# Mutating an antibody Fv against ribonuclease St

The target is guanyl-specific ribonuclease St from Saccharopolyspora erythraea: EAPCGDTSGFEQVRLADLPPEATDTYELIEKGGPYPYPEDGTVFENREGILPDCAEGYYHEYTVKTPSGDDRGARRFVVGDGGEYFYTEDHYESFRLTIVN

The starting binder is an antibody Fv: VH: EVQLLESGGGLVQPGGSLRLSCAASGFTVSNYVMSWVRQAPGKGLEWVSSIPGRSGKIYYADSVKGRFTISRDNSKNTLYLQMNSLRAEDTAVYYCAREPPEGDLSPDNEVVWGQGTTVTVSS VL: QAVLTQPASLSASPGASASLTCTLRSGVNVGLHEIYWYQQKPGSPPQYLLRYYSDSVKQQGSGVPSRFSGSKDASANAGILLISGLQSEDEADYYCMIYHRNRDVFGGGTKLTVL

The two are predicted to dock like this:
Amino acid sequence: EAPCGDTSGFEQVRLADLPPEATDTYELIEKGGPYPYPEDGTVFENREGILPDCAEGYYHEYTVKTPSGDDRGARRFVVGDGGEYFYTEDHYESFRLTIVN
Amino acid sequence: EVQLLESGGGLVQPGGSLRLSCAASGFTVSNYVMSWVRQAPGKGLEWVSSIPGRSGKIYYADSVKGRFTISRDNSKNTLYLQMNSLRAEDTAVYYCAREPPEGDLSPDNEVVWGQGTTVTVSS
Amino acid sequence: QAVLTQPASLSASPGASASLTCTLRSGVNVGLHEIYWYQQKPGSPPQYLLRYYSDSVKQQGSGVPSRFSGSKDASANAGILLISGLQSEDEADYYCMIYHRNRDVFGGGTKLTVL
């Protein structure tokens, strides 16, 4: 399994190529909130082991809003202490590494 | 209705083998982390192993590592525990359990326990 | 040095409240963990009660009465299961659990007696 911080196994995607709500969430995360959903900022435990193996508390999850839904939808950022932004649109089933530039 | 039903327990001599099965209904096993948890007579709950629903590493309790193997057959929607080199201290009721998907608080995605199957290891 | 420590037994009167503690080992921060609680009656499998991360991020199990609730005491590094309005059917063994270092870890369990 990949060591903590080793993102080499992930498909990359530019932030600008994600839905515009991803940029909104990215900006909220960078300034420390406030967040629209109470679940935002909670620890993501990586129980399926899809992300690199890191210490407890390394990953936190944040909602990327889906405009047509009443619920949180399936879009998330999972953000690592090392600054990694992993984007999922299938409720943590798969991730792409987000490139800001 | 979500259900888990274990089978395959029984009386076995030390050094023997058994395979436990956990038939799942009402949900797709491969979408969840599935676990085996055992309870020796008069004792507490002890985690044995978990298998992720997707790709990921399988971990075992130190007490069973190298002797037990957790696996899943998606076509039968069934979880297995292959137990080899059994010892008297493996005597327990064995439960399978479904863990909720991470970040999912919906009522449909609660922890679910099976009914248990008893393994007795005795000379 | 168990990861989770629960007192072995606790007694309380009908109608009173019981506060069941699940103390995490030094170095394992309760604030980072979702705490799971299970009830087990003699001869029966465990039953899911609830899980608690924070007041905003928690789940009550289906059919579990609202008098069961979870919380955390950060100063004690502990998860707490509160049972208010105790009834005779609440007499059971109670287990806490966390996911820790790629493993599910259970506490030793507390036997609650309702006198």

The site centres on a target loop running from T42 to I50, where R47 lies between the acidic E45 and E48. The binder's heavy chain meets E48, H91 and E93, its light chain meets V43 and E56, and both converge on E45 and R47.

Binder residues carry H: or L: for the heavy or light chain, and target residues have no prefix. Numbering is sequential along each chain and follows no antibody scheme. All structures and effects on binding described here are computed predictions, not laboratory measurements. Each design is built from, and compared with, the parent sequence, meaning the best one so far.

## 1. L:H33->K

Engagement of the target by the L:H33->K variant is predicted to wane. In CDR-L1, the histidine rests against E56 and hydrogen-bonds to it, whereas lysine forms salt bridges with E45 and E56. Charge pairing apparently does not make up for the histidine's fit and for contacts lost elsewhere, so the mutation is dropped.

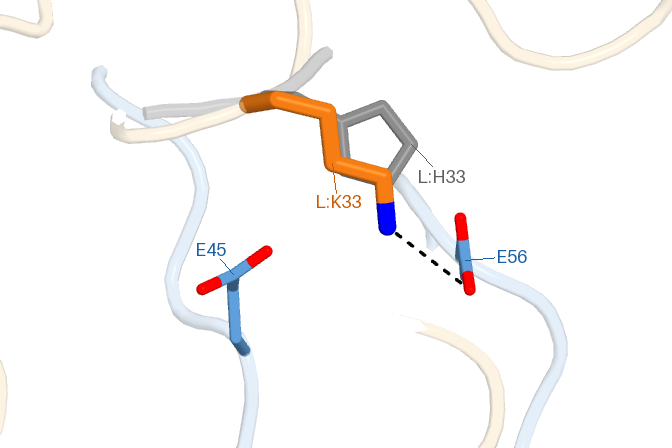
L:H33->K is shown with the old side chain in gray, the new one in orange, and target residues E45 and E56 in blue. Here and below, any dashes link polar atoms that lie close in one sampled model; a bond that most other predictions lack is treated as absent in the text.

## 2. L:Y99->W

Predicted binding by the L:Y99->W variant surpasses that of the parent sequence. Both rings lie against E45 and R47 from CDR-L3, and the larger indole may cover them more fully. New hydrogen bonds from H:S55 and H:K57 to the target backbone could also contribute. This design becomes the parent sequence.

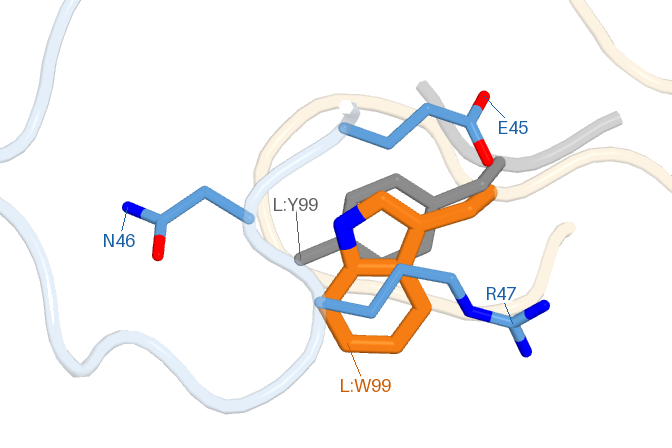
L:Y99->W is shown beside target residues E45, N46 and R47.

## 3. L:V28->R

Should the binder carry L:V28->R, its affinity is expected to fall. The CDR-L1 valine only grazes E56, while arginine presses against it and forms a salt bridge. That local gain does not explain the result, though contacts with E1, V43 and E93 are lost elsewhere. Valine stays.

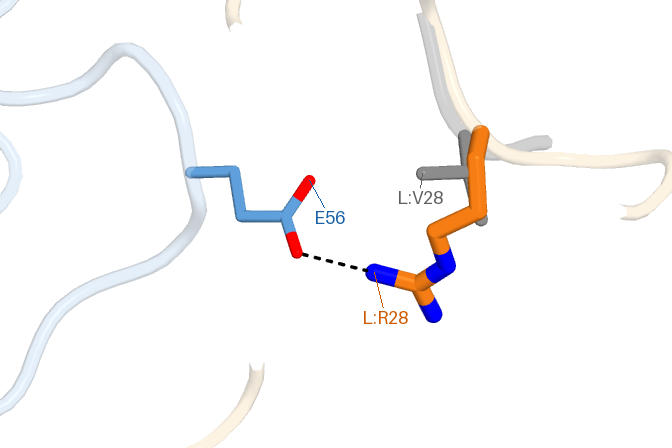
L:V28->R is shown with target residue E56.

## 4. H:S55->W

The H:S55->W variant is expected to show weaker binding than the parent sequence. The CDR-H2 serine hydrogen-bonds to the backbone of E93, but tryptophan merely brushes E48 and I50. The bulky ring seems to find no useful surface in return for the lost bond, and serine is retained.

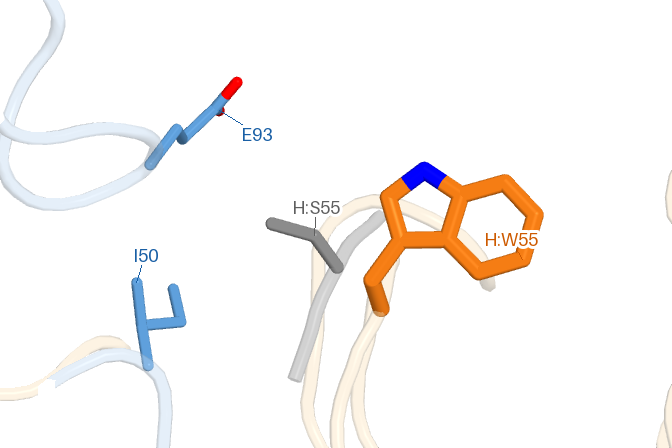
H:S55->W is shown near target residues I50 and E93.

## 5. L:N102->H

As modelled, L:N102->H likely favors complex formation. The CDR-L3 asparagine scarcely reaches D53, whereas histidine hydrogen-bonds to it. An imidazole is a suitable donor for a carboxylate, and this bond may outweigh the contacts that H:S55 and H:K57 lose. The mutation is carried forward.

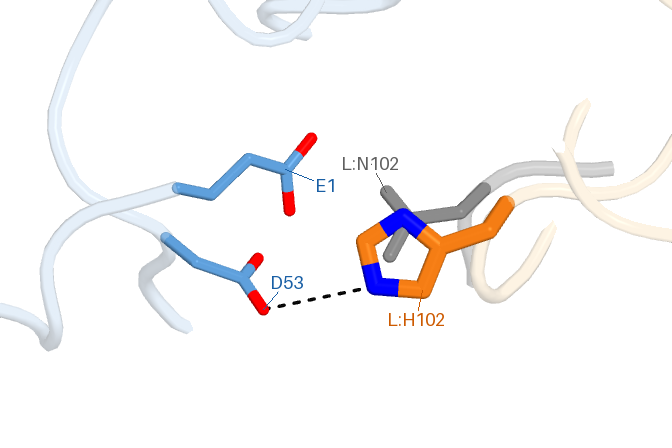
L:N102->H is shown with target residues E1 and D53.

## 6. H:E99->Y + H:P101->Q

Put simply, H:E99->Y + H:P101->Q is predicted to make the binder stick more tightly. Both positions lie in CDR-H3. H:E99, initially salt-bridged to R47, hardly meets it in the parent sequence, and tyrosine now lies against that arginine. H:P101 skims E48, and its glutamine replacement has no lasting target contact.

Elsewhere, H:V33 gains contact with R47, as do L:H33 and L:R101 with E56. Neither mutation can be credited alone, and both join the parent sequence.

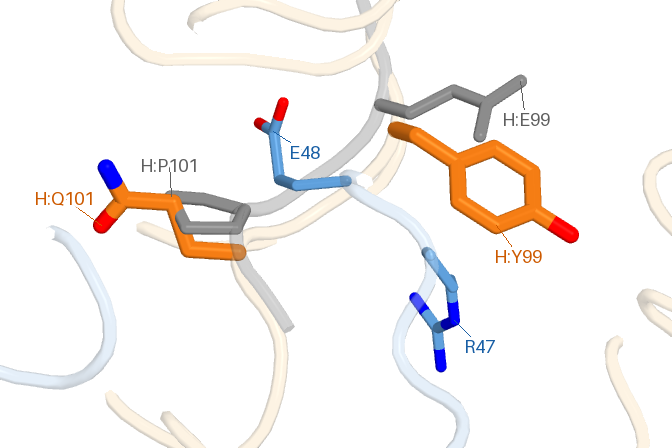
H:E99->Y + H:P101->Q is shown beside target residues R47 and E48.

## 7. L:H33->Y

With L:H33->Y, modelled engagement of the target weakens. Tyrosine still leans on E56 but lacks the histidine's hydrogen bond, and L:H100 also loses its bond to E56. Since lysine fares poorly too, this position seems to need histidine's combination of compact shape and hydrogen bonding. The parent sequence stands.

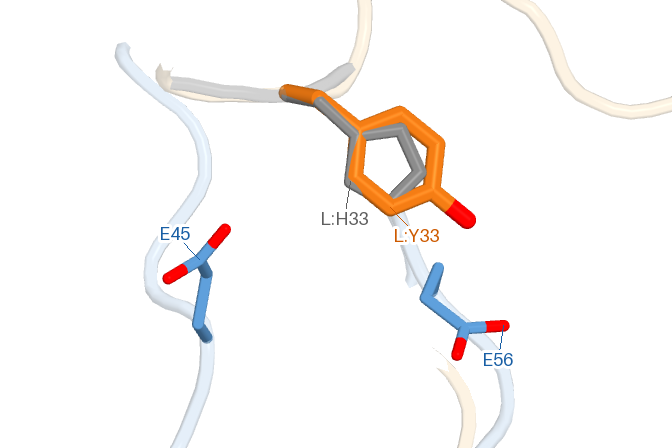
L:H33->Y is shown with target residues E45 and E56.

## 8. H:E102->V + H:L105->K

Computed binding by the H:E102->V + H:L105->K variant trails that of the parent sequence. In CDR-H3, H:E102 nestles against the central loop and hydrogen-bonds to the backbone of E45, N46 and R47. Valine touches F44 and Y92, but its side chain cannot make those bonds. H:L105 has only a glancing contact with E39, while lysine forms a salt bridge with D71.

The lost backbone bonds are a plausible cause, although the two mutations are not separated here. Both are discarded.

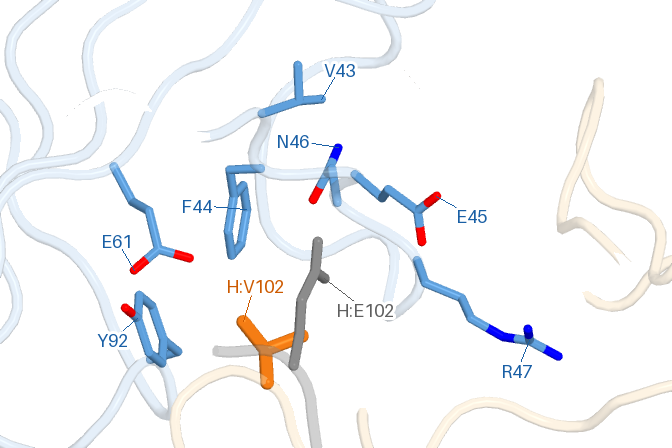
H:E102->V is shown with target residues V43 through R47, E61 and Y92.

## 9. H:R54->N

Should the binder carry H:R54->N, its predicted affinity holds steady. Asparagine gives up the CDR-H2 arginine's packing and salt bridge with E93, but the position still hydrogen-bonds to E48. The salt bridge therefore looks dispensable. With no clear gain, the parent sequence is kept.

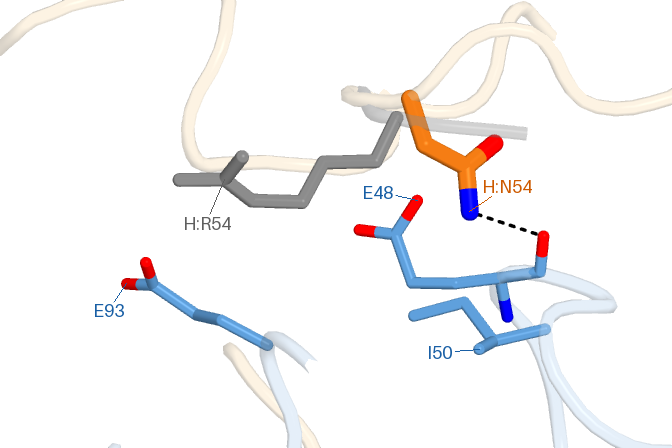
H:R54->N is shown near target residues E48, I50 and E93.

## 10. H:G103->K

The H:G103->K variant is expected to bind on par with the parent sequence. The CDR-H3 glycine sits loosely near E61, R72, R76, H91 and Y92. Lysine lies against F44, E61 and Y92 and hydrogen-bonds to T42 and the V43 backbone. The cost of confining a flexible, charged side chain may cancel these gains, and glycine stays.

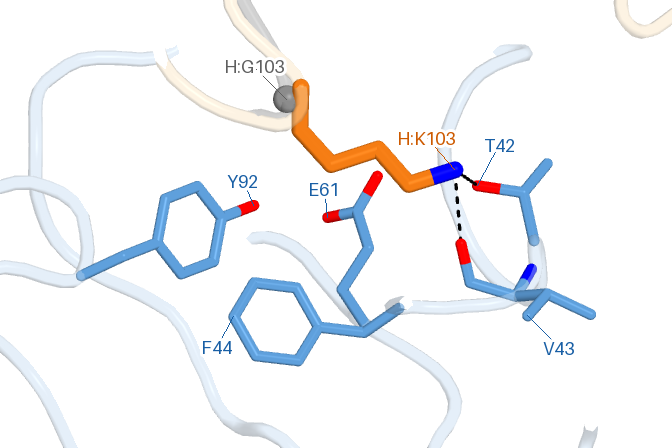
H:G103->K is shown among target residues T42, V43, F44, E61 and Y92.

## 11. H:D104->Y + L:L32->W

By prediction, H:D104->Y + L:L32->W likely leaves complex formation unaffected. In CDR-H3, tyrosine contacts H91 as aspartate does. In CDR-L1, leucine meets G57, and tryptophan spreads onto V43 and E56 as well. Meanwhile H:V33 and H:P52 lose their packing against the central loop, perhaps offsetting the broader contact. Neither mutation is adopted.

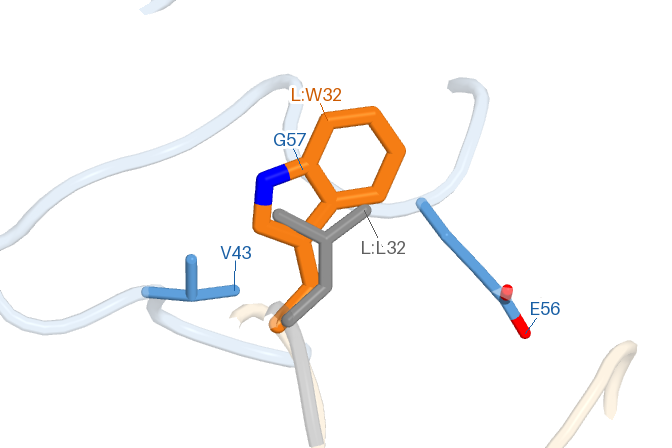
L:L32->W is shown beside target residues V43, E56 and G57.

## 12. H:E102->K

Put simply, H:E102->K makes the modelled binder stick less tightly. Lysine escapes the like-charge encounter with E45, forms a salt bridge with E61 and contacts F44 and Y92. Like valine, however, it abandons the backbone of E45, N46 and R47. This single mutation suggests that accepting those hydrogen bonds matters more than complementing the nearby charges. Glutamate is retained.

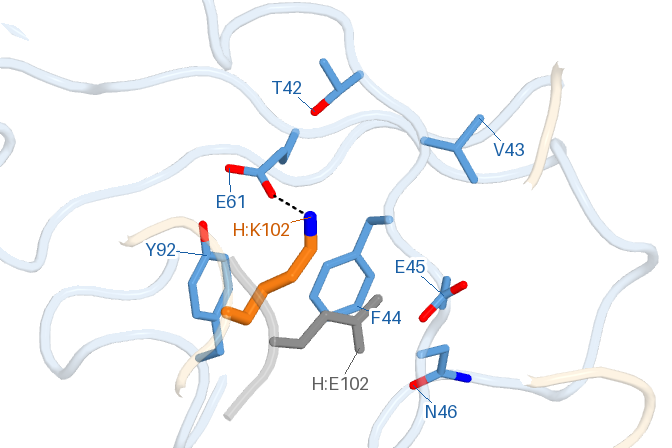
H:E102->K is shown with target residues T42 through N46, E61 and Y92.

## 13. H:Y99->G + L:W99->Y

Engagement by the H:Y99->G + L:W99->Y variant is predicted to persist essentially unchanged. Glycine removes the heavy-chain ring from R47, while the restored light-chain tyrosine still covers E45 and R47. L:Y36 gains packing against R47 and may compensate. The contacts do not fully explain this tolerance, but neither H:Y99 nor L:W99 appears indispensable in this background. The parent sequence keeps both.

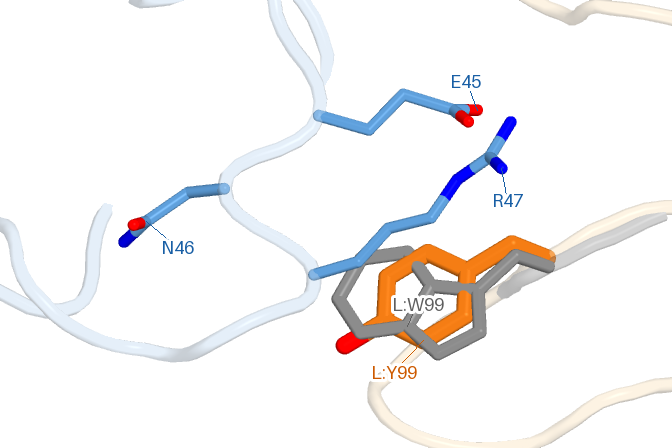
L:W99->Y is shown beside target residues E45, N46 and R47.

## 14. L:V28->T

Predicted binding by the L:V28->T variant resembles that of the parent sequence. Threonine is about the size of valine and turns a marginal contact with E56 into a hydrogen bond. E56 already has several partners, so another may add little. The mutation is not carried forward.

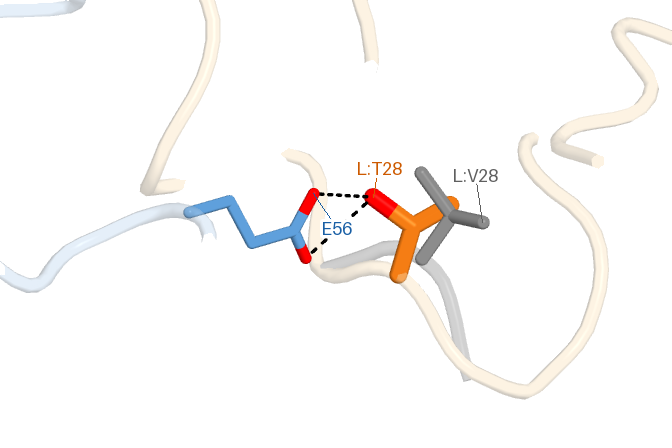
L:V28->T is shown with target residue E56.

## 15. H:E102->D + L:E34->W

Should the binder carry H:E102->D + L:E34->W, its affinity is expected to stay about level. The shorter aspartate loses the bond to the E45 backbone but keeps those to N46 and R47, consistent with a need for a carboxylate here. In CDR-L1, tryptophan packs against E45, removing both the glutamate's like-charge approach to that residue and its salt bridge with R47. Gains and losses may balance, and the pair is set aside.

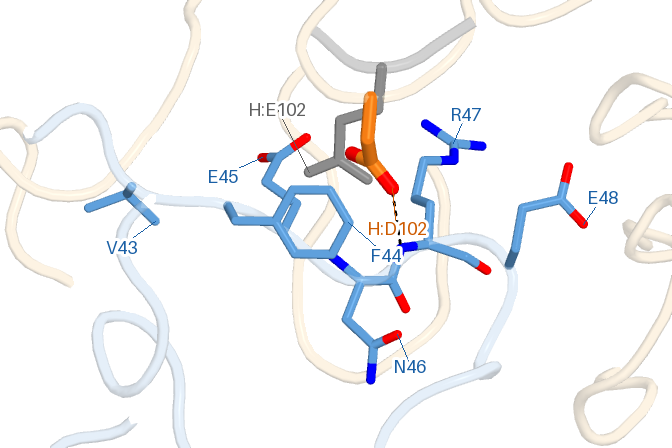
H:E102->D is shown with target residues V43 through E48.

## The resulting binder

Design 6 is the best overall, combining L:Y99->W + L:N102->H + H:E99->Y + H:P101->Q. It is predicted to bind far better than the starting Fv, and its interface is modelled with confidence.

Its sequence is: VH: EVQLLESGGGLVQPGGSLRLSCAASGFTVSNYVMSWVRQAPGKGLEWVSSIPGRSGKIYYADSVKGRFTISRDNSKNTLYLQMNSLRAEDTAVYYCARYPQEGDLSPDNEVVWGQGTTVTVSS VL: QAVLTQPASLSASPGASASLTCTLRSGVNVGLHEIYWYQQKPGSPPQYLLRYYSDSVKQQGSGVPSRFSGSKDASANAGILLISGLQSEDEADYYCMIWHRHRDVFGGGTKLTVL

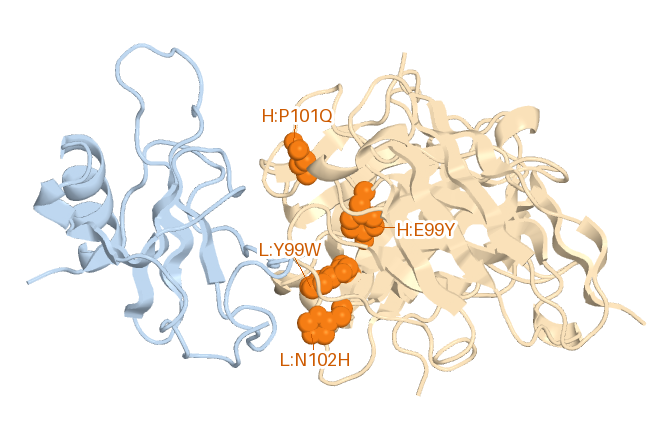
The whole final complex is shown with the target in pale blue, the binder in pale orange, and side chains that differ from the start as orange spheres.

## What the target wants from a binder

The predictions favor a carboxylate at H:102 to hold the backbone around N46 and R47, histidine at L:33 against E56, and histidine at L:102 to reach D53. The best design also places aromatic rings at H:99 and L:99 against R47, with glutamine at H:101. That arrangement has some latitude, since glycine at H:99 together with tyrosine at L:99 does about as well.

The predictions disfavor lysine and probably valine at H:102, lysine or tyrosine at L:33, arginine at L:28 and tryptophan at H:55. Small side chains suit the last two positions better. Although the site is rich in acidic residues, no design that introduces lysine or arginine improves predicted binding. The modelled interface instead favors well-placed hydrogen bonds and packing around the central loop.